# Antibody Fv variants against the growth inhibitor PemK

The surface that this antibody Fv covered on PemK, a growth inhibitor from the Rhizobium/Agrobacterium group, took in several strands, a short loop and a neighbouring helix. Every structure and outcome described here came from computation, and no affinity was measured.

Target sequence: MNYPDPVPGLVIRFDYLWDIDHQKGLSTSNKERPCAIVLYTKATNKTLVVPISHSYPEPGQEDYSLEIPPEICAEICLDNDRNWVRVSEVNEFEWPSPELRPRPEDPSRVDYGMVPEAFFLEIRKRLADAVAQHRLGRTKR

Starting Fv: VH: QVQLVQSGAEVKKPGSSVKVSCKASGYTLTDYYISWVRQAPGQGLEWIGGIDPKSGETNYNAKFQGRVTITVDKSTTTAYMELSSLRSEDTAVYFCARGYDSIHYLAMGVWGQGTTVTVSS VL: DIQMTQSPSSLSASVGDRVTITCKASQSIGSNYAWYQQKPGKAPKFLIYAAFLRGSGVPDRFSGSGSGTDFTLTISSLQPEDFATYFCQQYNTYPLTFGQGTKLEIK

Computed backbone of the complex, before any changes:
């Protein structure tokens, strides 16, 4: 498997572990999903990703989710369903990791496409707000 | 209140060593990288090295490799930088700095007040 | 080692002016860079990180932009307290390196 360079904004398929499941003591997830890389630092080789989900935000959770516009979903080769980025939690890992998974649609690749810069900036701003408020869930893989 | 308080000014002779302390308070020491940076009179900023206080792992600028030792005493929440074989060109203000937050480790968000080290005969 | 080259080395400007300081990295650093402000006799003060984000308490008139190798710091309307020296810094690769500084002076 050839892995791409870990570039912020790149969407990859990943065995994402939800913060709530990690708090319950789980060390594995039950579903692979698209995730966007939000940070990579070569010095430490650390990668941070945010999960993308079809799950409609629960009442009171709307501030923690950012809907991906349909044109962006098409551009980064996501499906025809509605997609949300959860901006209140990350998984942290060294690149590459065993949790990177082949795409079902193209098993030779783990990557989808790049989130456009304007939308990526919004993701980054929401994460920075979560960090500043001590509300970012961080799971080390 | 997050704070880094450094030891006082030092006057040293060439060939000797200096050990500067950096007392951390108001946060969990082991969650953040500590860097050491110096600034010679009228000059820019130069990274000396740093330490991850949880693991004790150090990273040094090759320019200082072999002359610098960076350590942490977790019990006193104090980082140290020791520079040996001092020369006149080591005259500078020495700063410690902490990473900005838990995910932006190496951005230097909080700075100590600086310690002036003067090396002269 | 990654060289960080700032332009200009010094700049004279008036209160209310818009100023732009640039920094070039000798190789790509993504968005892993920061900007600092330093007044004489003081420690550097953190301004901008991760390309665009302002540090806590940093006024809106400060903004950062760029990625890869070319970065800017913009001050949209200079205030008297903004006259200082500004440094860029990359934190993508060890050793961490700074630009040589840009001194911003009152015209």
């Amino acid at each position: 498997m050839n892995y791409p360079d870990p570039v912020p904004g790149l969407v990859i398929r990943f065995d994402y572990l939800w913060d709530i499941d990690h708090q319950k003591g789980l060390s594995t997830s039950n579903k692979e999903r698209p995730c966007a890389i939000v940070l990579y630092t070569k010095a430490t080789n650390k990668t941070l990703v945010v999960p993308i989900s079809h799950s409609y935000p629960e009442p009171g959770q709307e501030d923690y989710s950012l809907e991906i516009p349909p044109e962006i979903c098409a551009e980064i080769c996501l499906d025809n369903d509605r997609n949300w980025v959860r901006v209140s939690e990350v998984n942290e890992f060294e690149w590459p990791s065993p949790e990177l998974r082949p795409r079902p649609e193209d098993p030779s690749r783990v990557d989808y496409g790049m989130v456009p810069e304007a939308f990526f900036l919004e993701i980054r701003k929401r994460l920075a707000d979560a960090v500043a408020q001590h509300r970012l869930g961080r799971t080390k893989r | 209140q997050v704070q880094l308080v450094q030891s006082g000014a030092e006057v040293k002779k060439p060939g000797s060593s200096v050990k500067v302390s950096c007392k951390a308070s108001g946060y969990t020491l082991t969650d953040y990288y500590i860097s050491w940076v110096r600034q010679a009179p009228g000059q820019g900023l130069e990274w000396i090295g740093g330490i991850d206080p949880k693991s004790g792992e150090t990273n040094y600028n090759a320019k200082f490799q072999g002359r610098v030792t960076i350590t942490v005493d977790k019990s006193t929440t104090t980082a140290y930088m020791e520079l040996s074989s001092l020369r006149s060109e080591d005259t500078a203000v020495y700063f410690c700095a902490r990473g900005y937050d838990s995910i932006h480790y190496l951005a230097m968000g909080v700075w100590g007040q600086g310690t002036t080290v003067t090396v002269s005969s | 080692d990654i060289q960080m080259t700032q332009s200009p080395s010094s700049l004279s400007a008036s209160v209310g002016d818009r100023v732009t300081i640039t920094c070039k990295a000798s190789q790509s650093i993504g968005s892993n860079y920061a900007w600092y402000q330093q007044k004489p006799g003081k420690a550097p003060k953190f301004l901008i990180y991760a390309a665009f984000l302002r540090g806590s308490g940093v006024p809106d008139r400060f903004s950062g932009s760029g990625s890869g190798t070319d970065f800017t710091l913009t001050i949209s309307s200079l205030q008297p307290e903004d006259f200082a020296t500004y440094f860029c810094q990359q934190y993508n690769t060890y050793p961490l390196t700074f630009g040589q500084g840009t001194k911003l002076e009152i015209k």

Residues were numbered sequentially along each chain, without an antibody numbering scheme. Binder residues are marked heavy-chain or light-chain, and all others belong to the target. Each round began from the running best, which at first was the starting Fv.

## Heavy-chain I103N and Y105P

Both edits fell in CDR-H3, where heavy-chain I103 rested against target L48, V131 and L136, and heavy-chain Y105 grazed K46. The predicted binding outlook was positive, and the pair was carried forward.

The Fv shifted, setting the asparagine against target L48 and E92 and the proline against K46. Heavy-chain D101 left V131 and formed a salt bridge with R138, heavy-chain S102 hydrogen-bonded to E92, and heavy-chain L106 met T44. Light-chain contacts with target L121 and K125 were lost. The new polar pairings may have outweighed those losses, but neither edit could be credited alone.

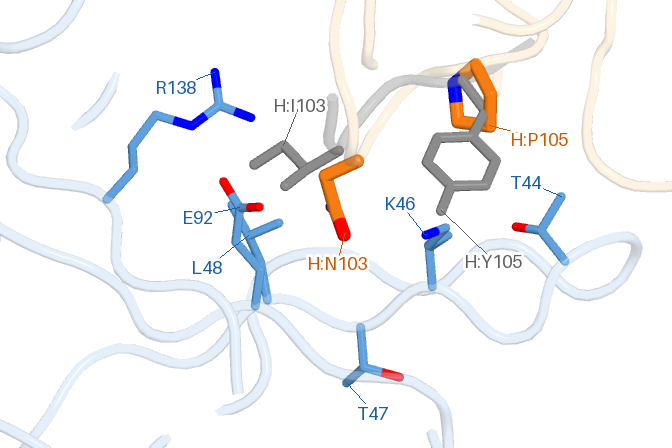
Heavy-chain I103N and Y105P near target K46, L48 and E92, with the old binder laid onto the new pose, old side chains gray, new ones orange and target residues blue. The close-ups each come from a single predicted structure, whose polar contacts are dashed; the text goes by what most predictions agree on, which may be fewer bonds.

## Heavy-chain D101R

Arginine replaced the CDR-H3 aspartate that paired with target R138. Predicted affinity stood far below that of the running best.

The variant could not be placed reliably on the target. Reversing the charge probably turned an attraction to R138 into a repulsion.

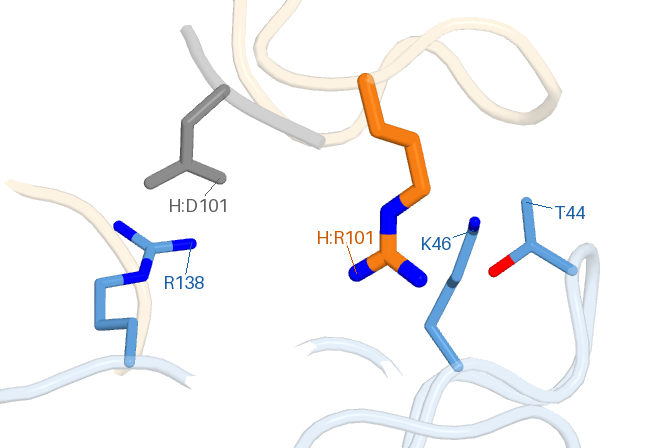
Heavy-chain D101R laid onto the earlier pose, near target T44, K46 and R138.

## Heavy-chain D101L and N103R

This round replaced both the partner of target R138 and the asparagine lying against L48 and E92. With these edits built in, the Fv was predicted to be a much looser partner.

No dependable binding geometry emerged. Leucine cannot form a salt bridge, and arginine may have been unwelcome near target K46 and R138, though the two effects were not separated.

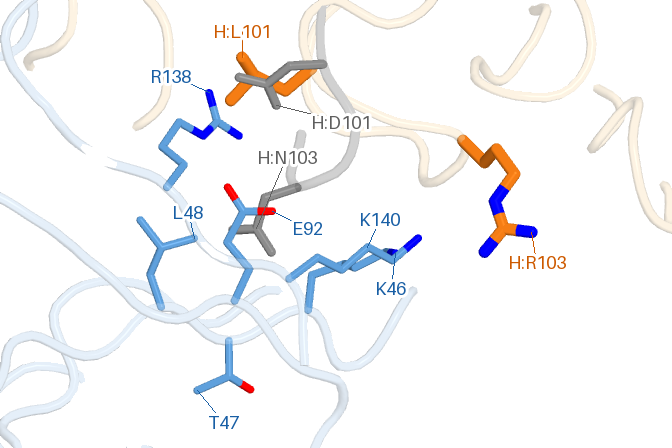
Heavy-chain D101L and N103R laid onto the earlier pose, near target K46, L48, E92 and R138.

## Light-chain N92V

In CDR-L3, light-chain N92 hydrogen-bonded to the backbone of target K42 and A43, using both its main chain and its side chain. The valine variant's modelled engagement with the target faded sharply.

Its placement was uncertain. Valine has no polar side-chain group, and its branching close to the backbone may also have disturbed the main-chain pairing.

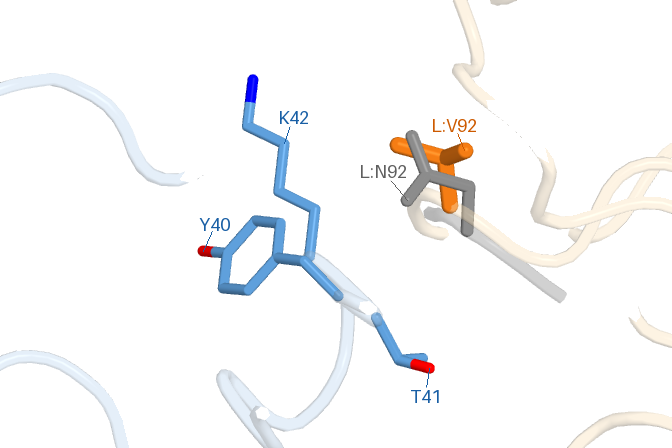
Light-chain N92V beside target Y40, T41 and K42.

## Heavy-chain S102V

Heavy-chain S102 in CDR-H3 made a backbone hydrogen bond to target K46 and a side-chain one to E92. The predicted binding outlook with valine was strongly negative.

Valine only brushed those two residues, and a new hydrogen bond from heavy-chain N103 to E92 did not compensate. A side chain branched at its first carbon may have kept this part of the loop from settling against the target.

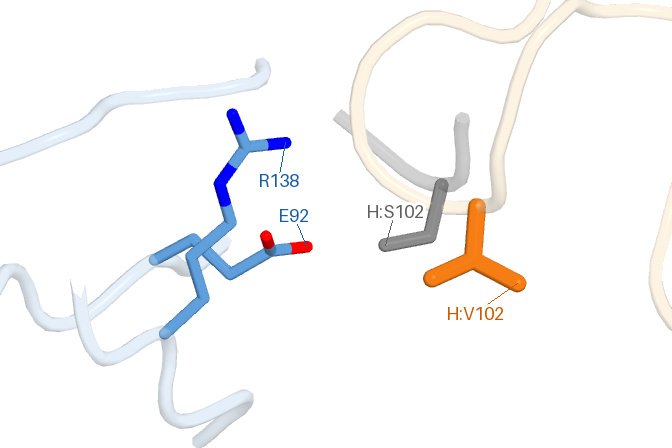
Heavy-chain S102V with target E92 and R138.

## Heavy-chain D101W

Tryptophan took the place of the aspartate salt-bridged to target R138. Computed affinity fell far below that of the running best.

The model gave no trustworthy pose. Since a neutral replacement also fared badly, losing the negative charge was probably costly in itself, although bulk may have contributed.

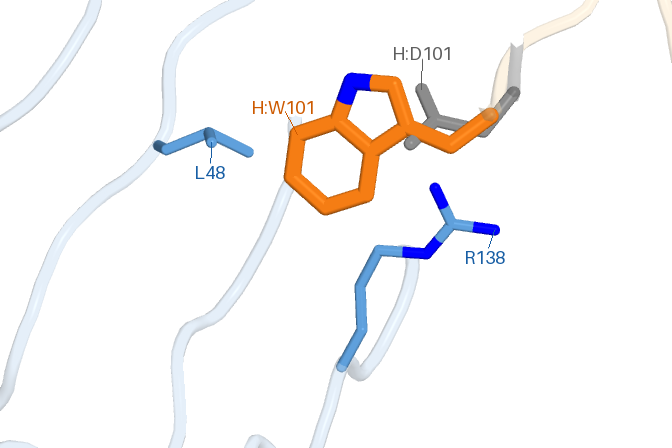
Heavy-chain D101W with target L48 and R138.

## Light-chain G30L

Light-chain G30 in CDR-L1 had no consistent contact with the target. With leucine there, the Fv was predicted to be a tighter partner, and it became the running best.

Leucine lightly touched target P8 and Y40, and light-chain Y91 settled against T41, while heavy-chain S102 lost its hydrogen bond to E92. Reaching the nonpolar proline and tyrosine rings plausibly helped, as glycine had no side chain to offer them.

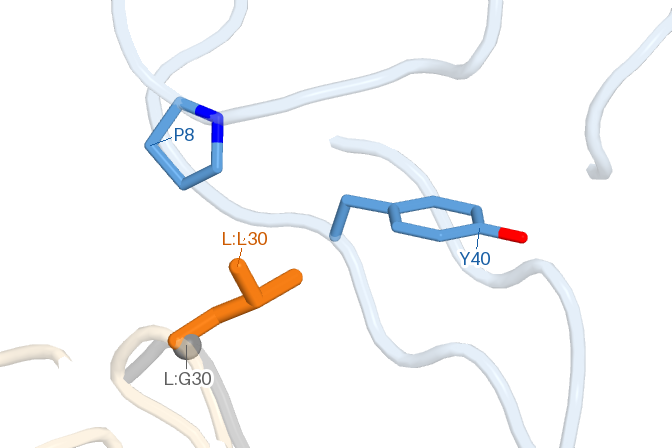
Light-chain G30L beside target P8 and Y40.

## Light-chain F52N and L53M

These CDR-L2 residues lay along the target helix, light-chain F52 against R124 and A128 and light-chain L53 against A128 and V131. The double variant's predicted engagement weakened greatly.

The Fv moved, leaving asparagine skimming target L121 and R124 and methionine skimming R124 and A128. Heavy-chain S102 gained hydrogen bonds to K46 and R138, and heavy-chain N103 gained one to R138. However, the heavy-chain D101 salt bridge broke, heavy-chain N103 left E92, and light-chain A50 left L39. Poorer hydrophobic packing on the helix may have unsettled the whole interface, with either edit or both responsible.

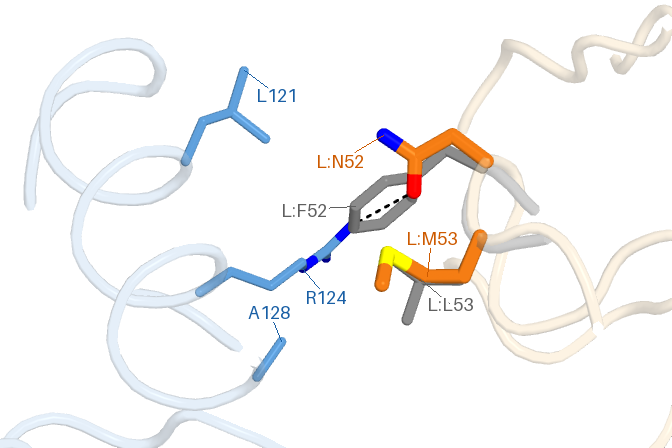
Light-chain F52N and L53M near target L121, R124 and A128, with the old binder laid onto the new pose.

## Light-chain T93F

Light-chain T93 in CDR-L3 made glancing contact with target K42 and A43. The predicted binding outlook with phenylalanine was neutral, so threonine stayed.

The ring leaned against K42, but covering a flexible lysine apparently added little.

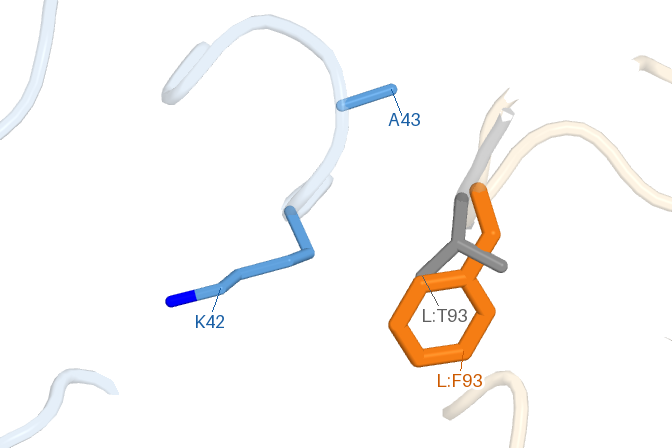
Light-chain T93F beside target K42 and A43.

## Light-chain Y33L

Leucine replaced a CDR-L1 tyrosine that made no lasting contact with the target. Predicted affinity rose above that of the running best, and the edit was kept.

Leucine made no lasting contact either. Elsewhere, light-chain F52 gained packing against target L39 and L127, and light-chain Y91 came off T41. The edited residue's own contacts did not explain the gain, which may have come from letting nearby loops settle differently.

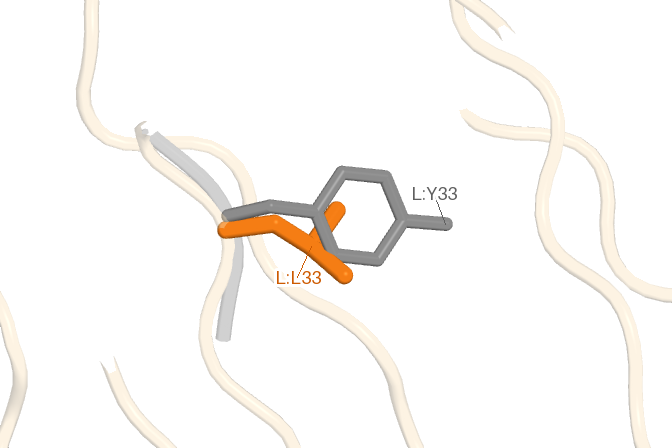
Light-chain Y33L, with no target residue close enough to be drawn.

## Heavy-chain D101E and N103F

Heavy-chain D101 still paired with target R138, while heavy-chain N103 lay against L48 and hydrogen-bonded to E92. With both edits, the Fv was expected to be an essentially unchanged partner, and neither was adopted.

Glutamate preserved the salt bridge, and phenylalanine spread over target K46, T47, L48 and E92. Charge seemed to matter more than length at the first position, while broader packing may have offset the lost hydrogen bond at the second.

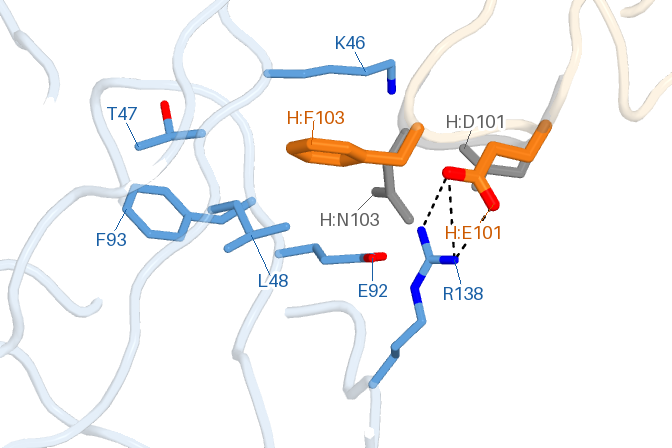
Heavy-chain D101E and N103F among target K46, L48, E92 and R138.

## Heavy-chain N103Q

This edit lengthened the amide side chain that touched target L48 and hydrogen-bonded to E92. Modelled engagement remained steady, and asparagine was retained.

Glutamine bonded to the backbone of target T47 and rested against E92, apparently trading one hydrogen bond for another of similar worth.

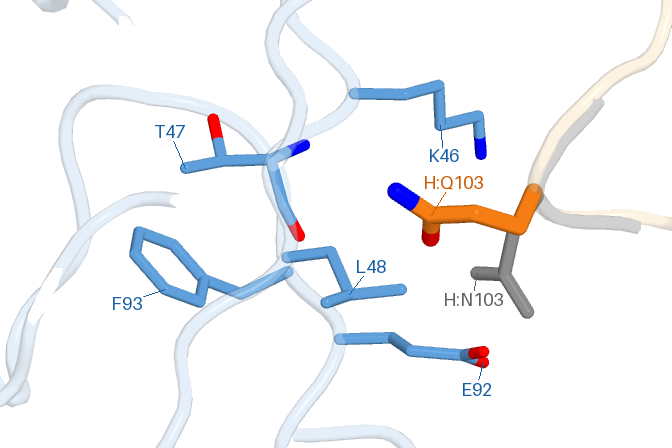
Heavy-chain N103Q near target T47, L48 and E92.

## Light-chain N32W

In CDR-L1, light-chain N32 hydrogen-bonded to the backbone of target Y40 and to T41, against which it also fitted closely. The predicted binding outlook with tryptophan was strongly negative.

No reliable complex was obtained. The large indole probably could neither fit the space nor reproduce the small amide's hydrogen bonds.

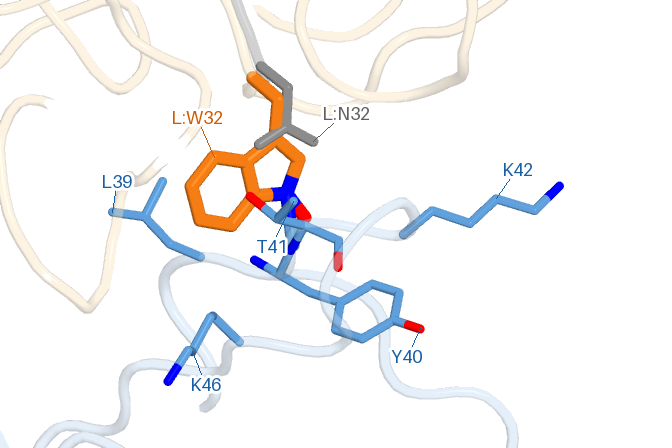
Light-chain N32W near target L39, Y40, T41 and K42.

## Heavy-chain S102W

By this round, heavy-chain S102 held target K46 through a backbone hydrogen bond. Predicted affinity with tryptophan stood about level with that of the running best, so serine stayed.

Tryptophan kept that bond and lay across target K46, E92, F93, E94 and K140, while heavy-chain N103 gained a hydrogen bond to the T47 backbone. The added contacts brought no clear benefit, but they suggested that valine's difficulty had been shape rather than size.

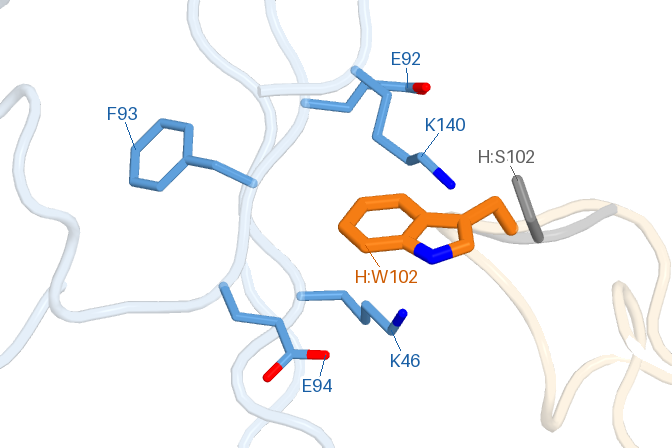
Heavy-chain S102W among target K46, E92, F93, E94 and K140.

## Heavy-chain N103M and light-chain T93V

Heavy-chain N103 contacted target L48 and E92, and light-chain T93 now rested on K42. Carrying both edits, the Fv was predicted to be much the same partner, and the running best was unchanged.

Methionine covered target K46, T47, L48 and E92, and valine maintained the K42 contact. Both sites appeared to accept nonpolar side chains.

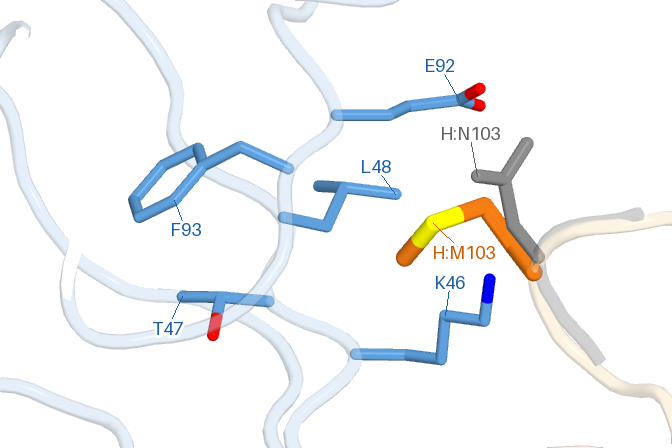
Heavy-chain N103M near target K46, T47, L48 and E92.

## Heavy-chain N103F and light-chain N92D

The heavy-chain asparagine sat against target L48 and E92, and the light-chain one bonded to the backbone of K42 and A43. The variant's computed engagement held roughly steady, and the edits were not kept.

Phenylalanine contacted target K46, T47, L48, E92 and F93. Aspartate preserved the bonds to K42 and A43, probably because, unlike valine, it closely matches asparagine in shape and remains polar.

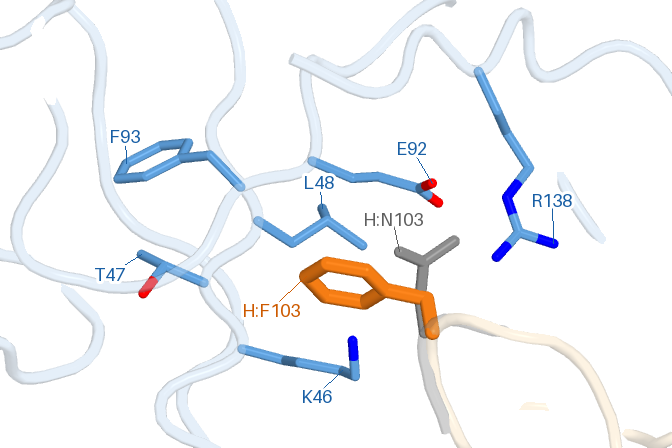
Heavy-chain N103F near target K46, L48, E92 and F93.

## The design with heavy-chain I103N and Y105P and light-chain G30L and Y33L

The overall best combined these four edits and was predicted to bind far better than the starting Fv, with a confidently modelled interface.

Final Fv: VH: QVQLVQSGAEVKKPGSSVKVSCKASGYTLTDYYISWVRQAPGQGLEWIGGIDPKSGETNYNAKFQGRVTITVDKSTTTAYMELSSLRSEDTAVYFCARGYDSNHPLAMGVWGQGTTVTVSS VL: DIQMTQSPSSLSASVGDRVTITCKASQSILSNLAWYQQKPGKAPKFLIYAAFLRGSGVPDRFSGSGSGTDFTLTISSLQPEDFATYFCQQYNTYPLTFGQGTKLEIK

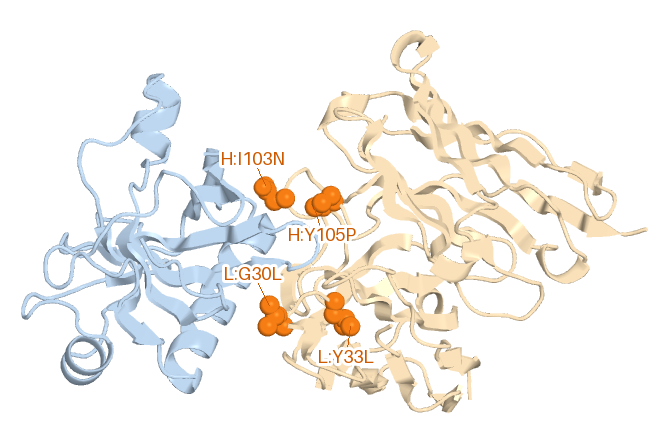
The whole final complex, with the target pale blue, the binder pale orange and side chains that differ from the start as orange spheres.

## What the predictions favored against PemK

In CDR-H3, the predictions favored an acidic residue at heavy-chain 101 facing target R138, and a residue at heavy-chain 102 that allowed a backbone hydrogen bond to K46, as serine and tryptophan did. With proline at heavy-chain 105, heavy-chain 103 was permissive: designs with asparagine, glutamine, methionine or phenylalanine beside target E92 fared alike.

Along target Y40 to A43, they favored small hydrogen-bonding side chains, namely asparagine at light-chain 32 and asparagine or aspartate at light-chain 92. Hydrophobic residues suited the adjoining surface, with light-chain L30 on target P8 and Y40, light-chain F52 on L39, R124, L127 and A128, and light-chain L53 reaching V131. Leucine at light-chain 33 appeared to help indirectly.

Extra bulk at light-chain 93 or heavy-chain 102 offered no predicted advantage. The changes to avoid were removing the acid at heavy-chain 101, placing valine at heavy-chain 102 or light-chain 92, crowding light-chain 32 with a large ring, and swapping the CDR-L2 phenylalanine and leucine together for asparagine and methionine.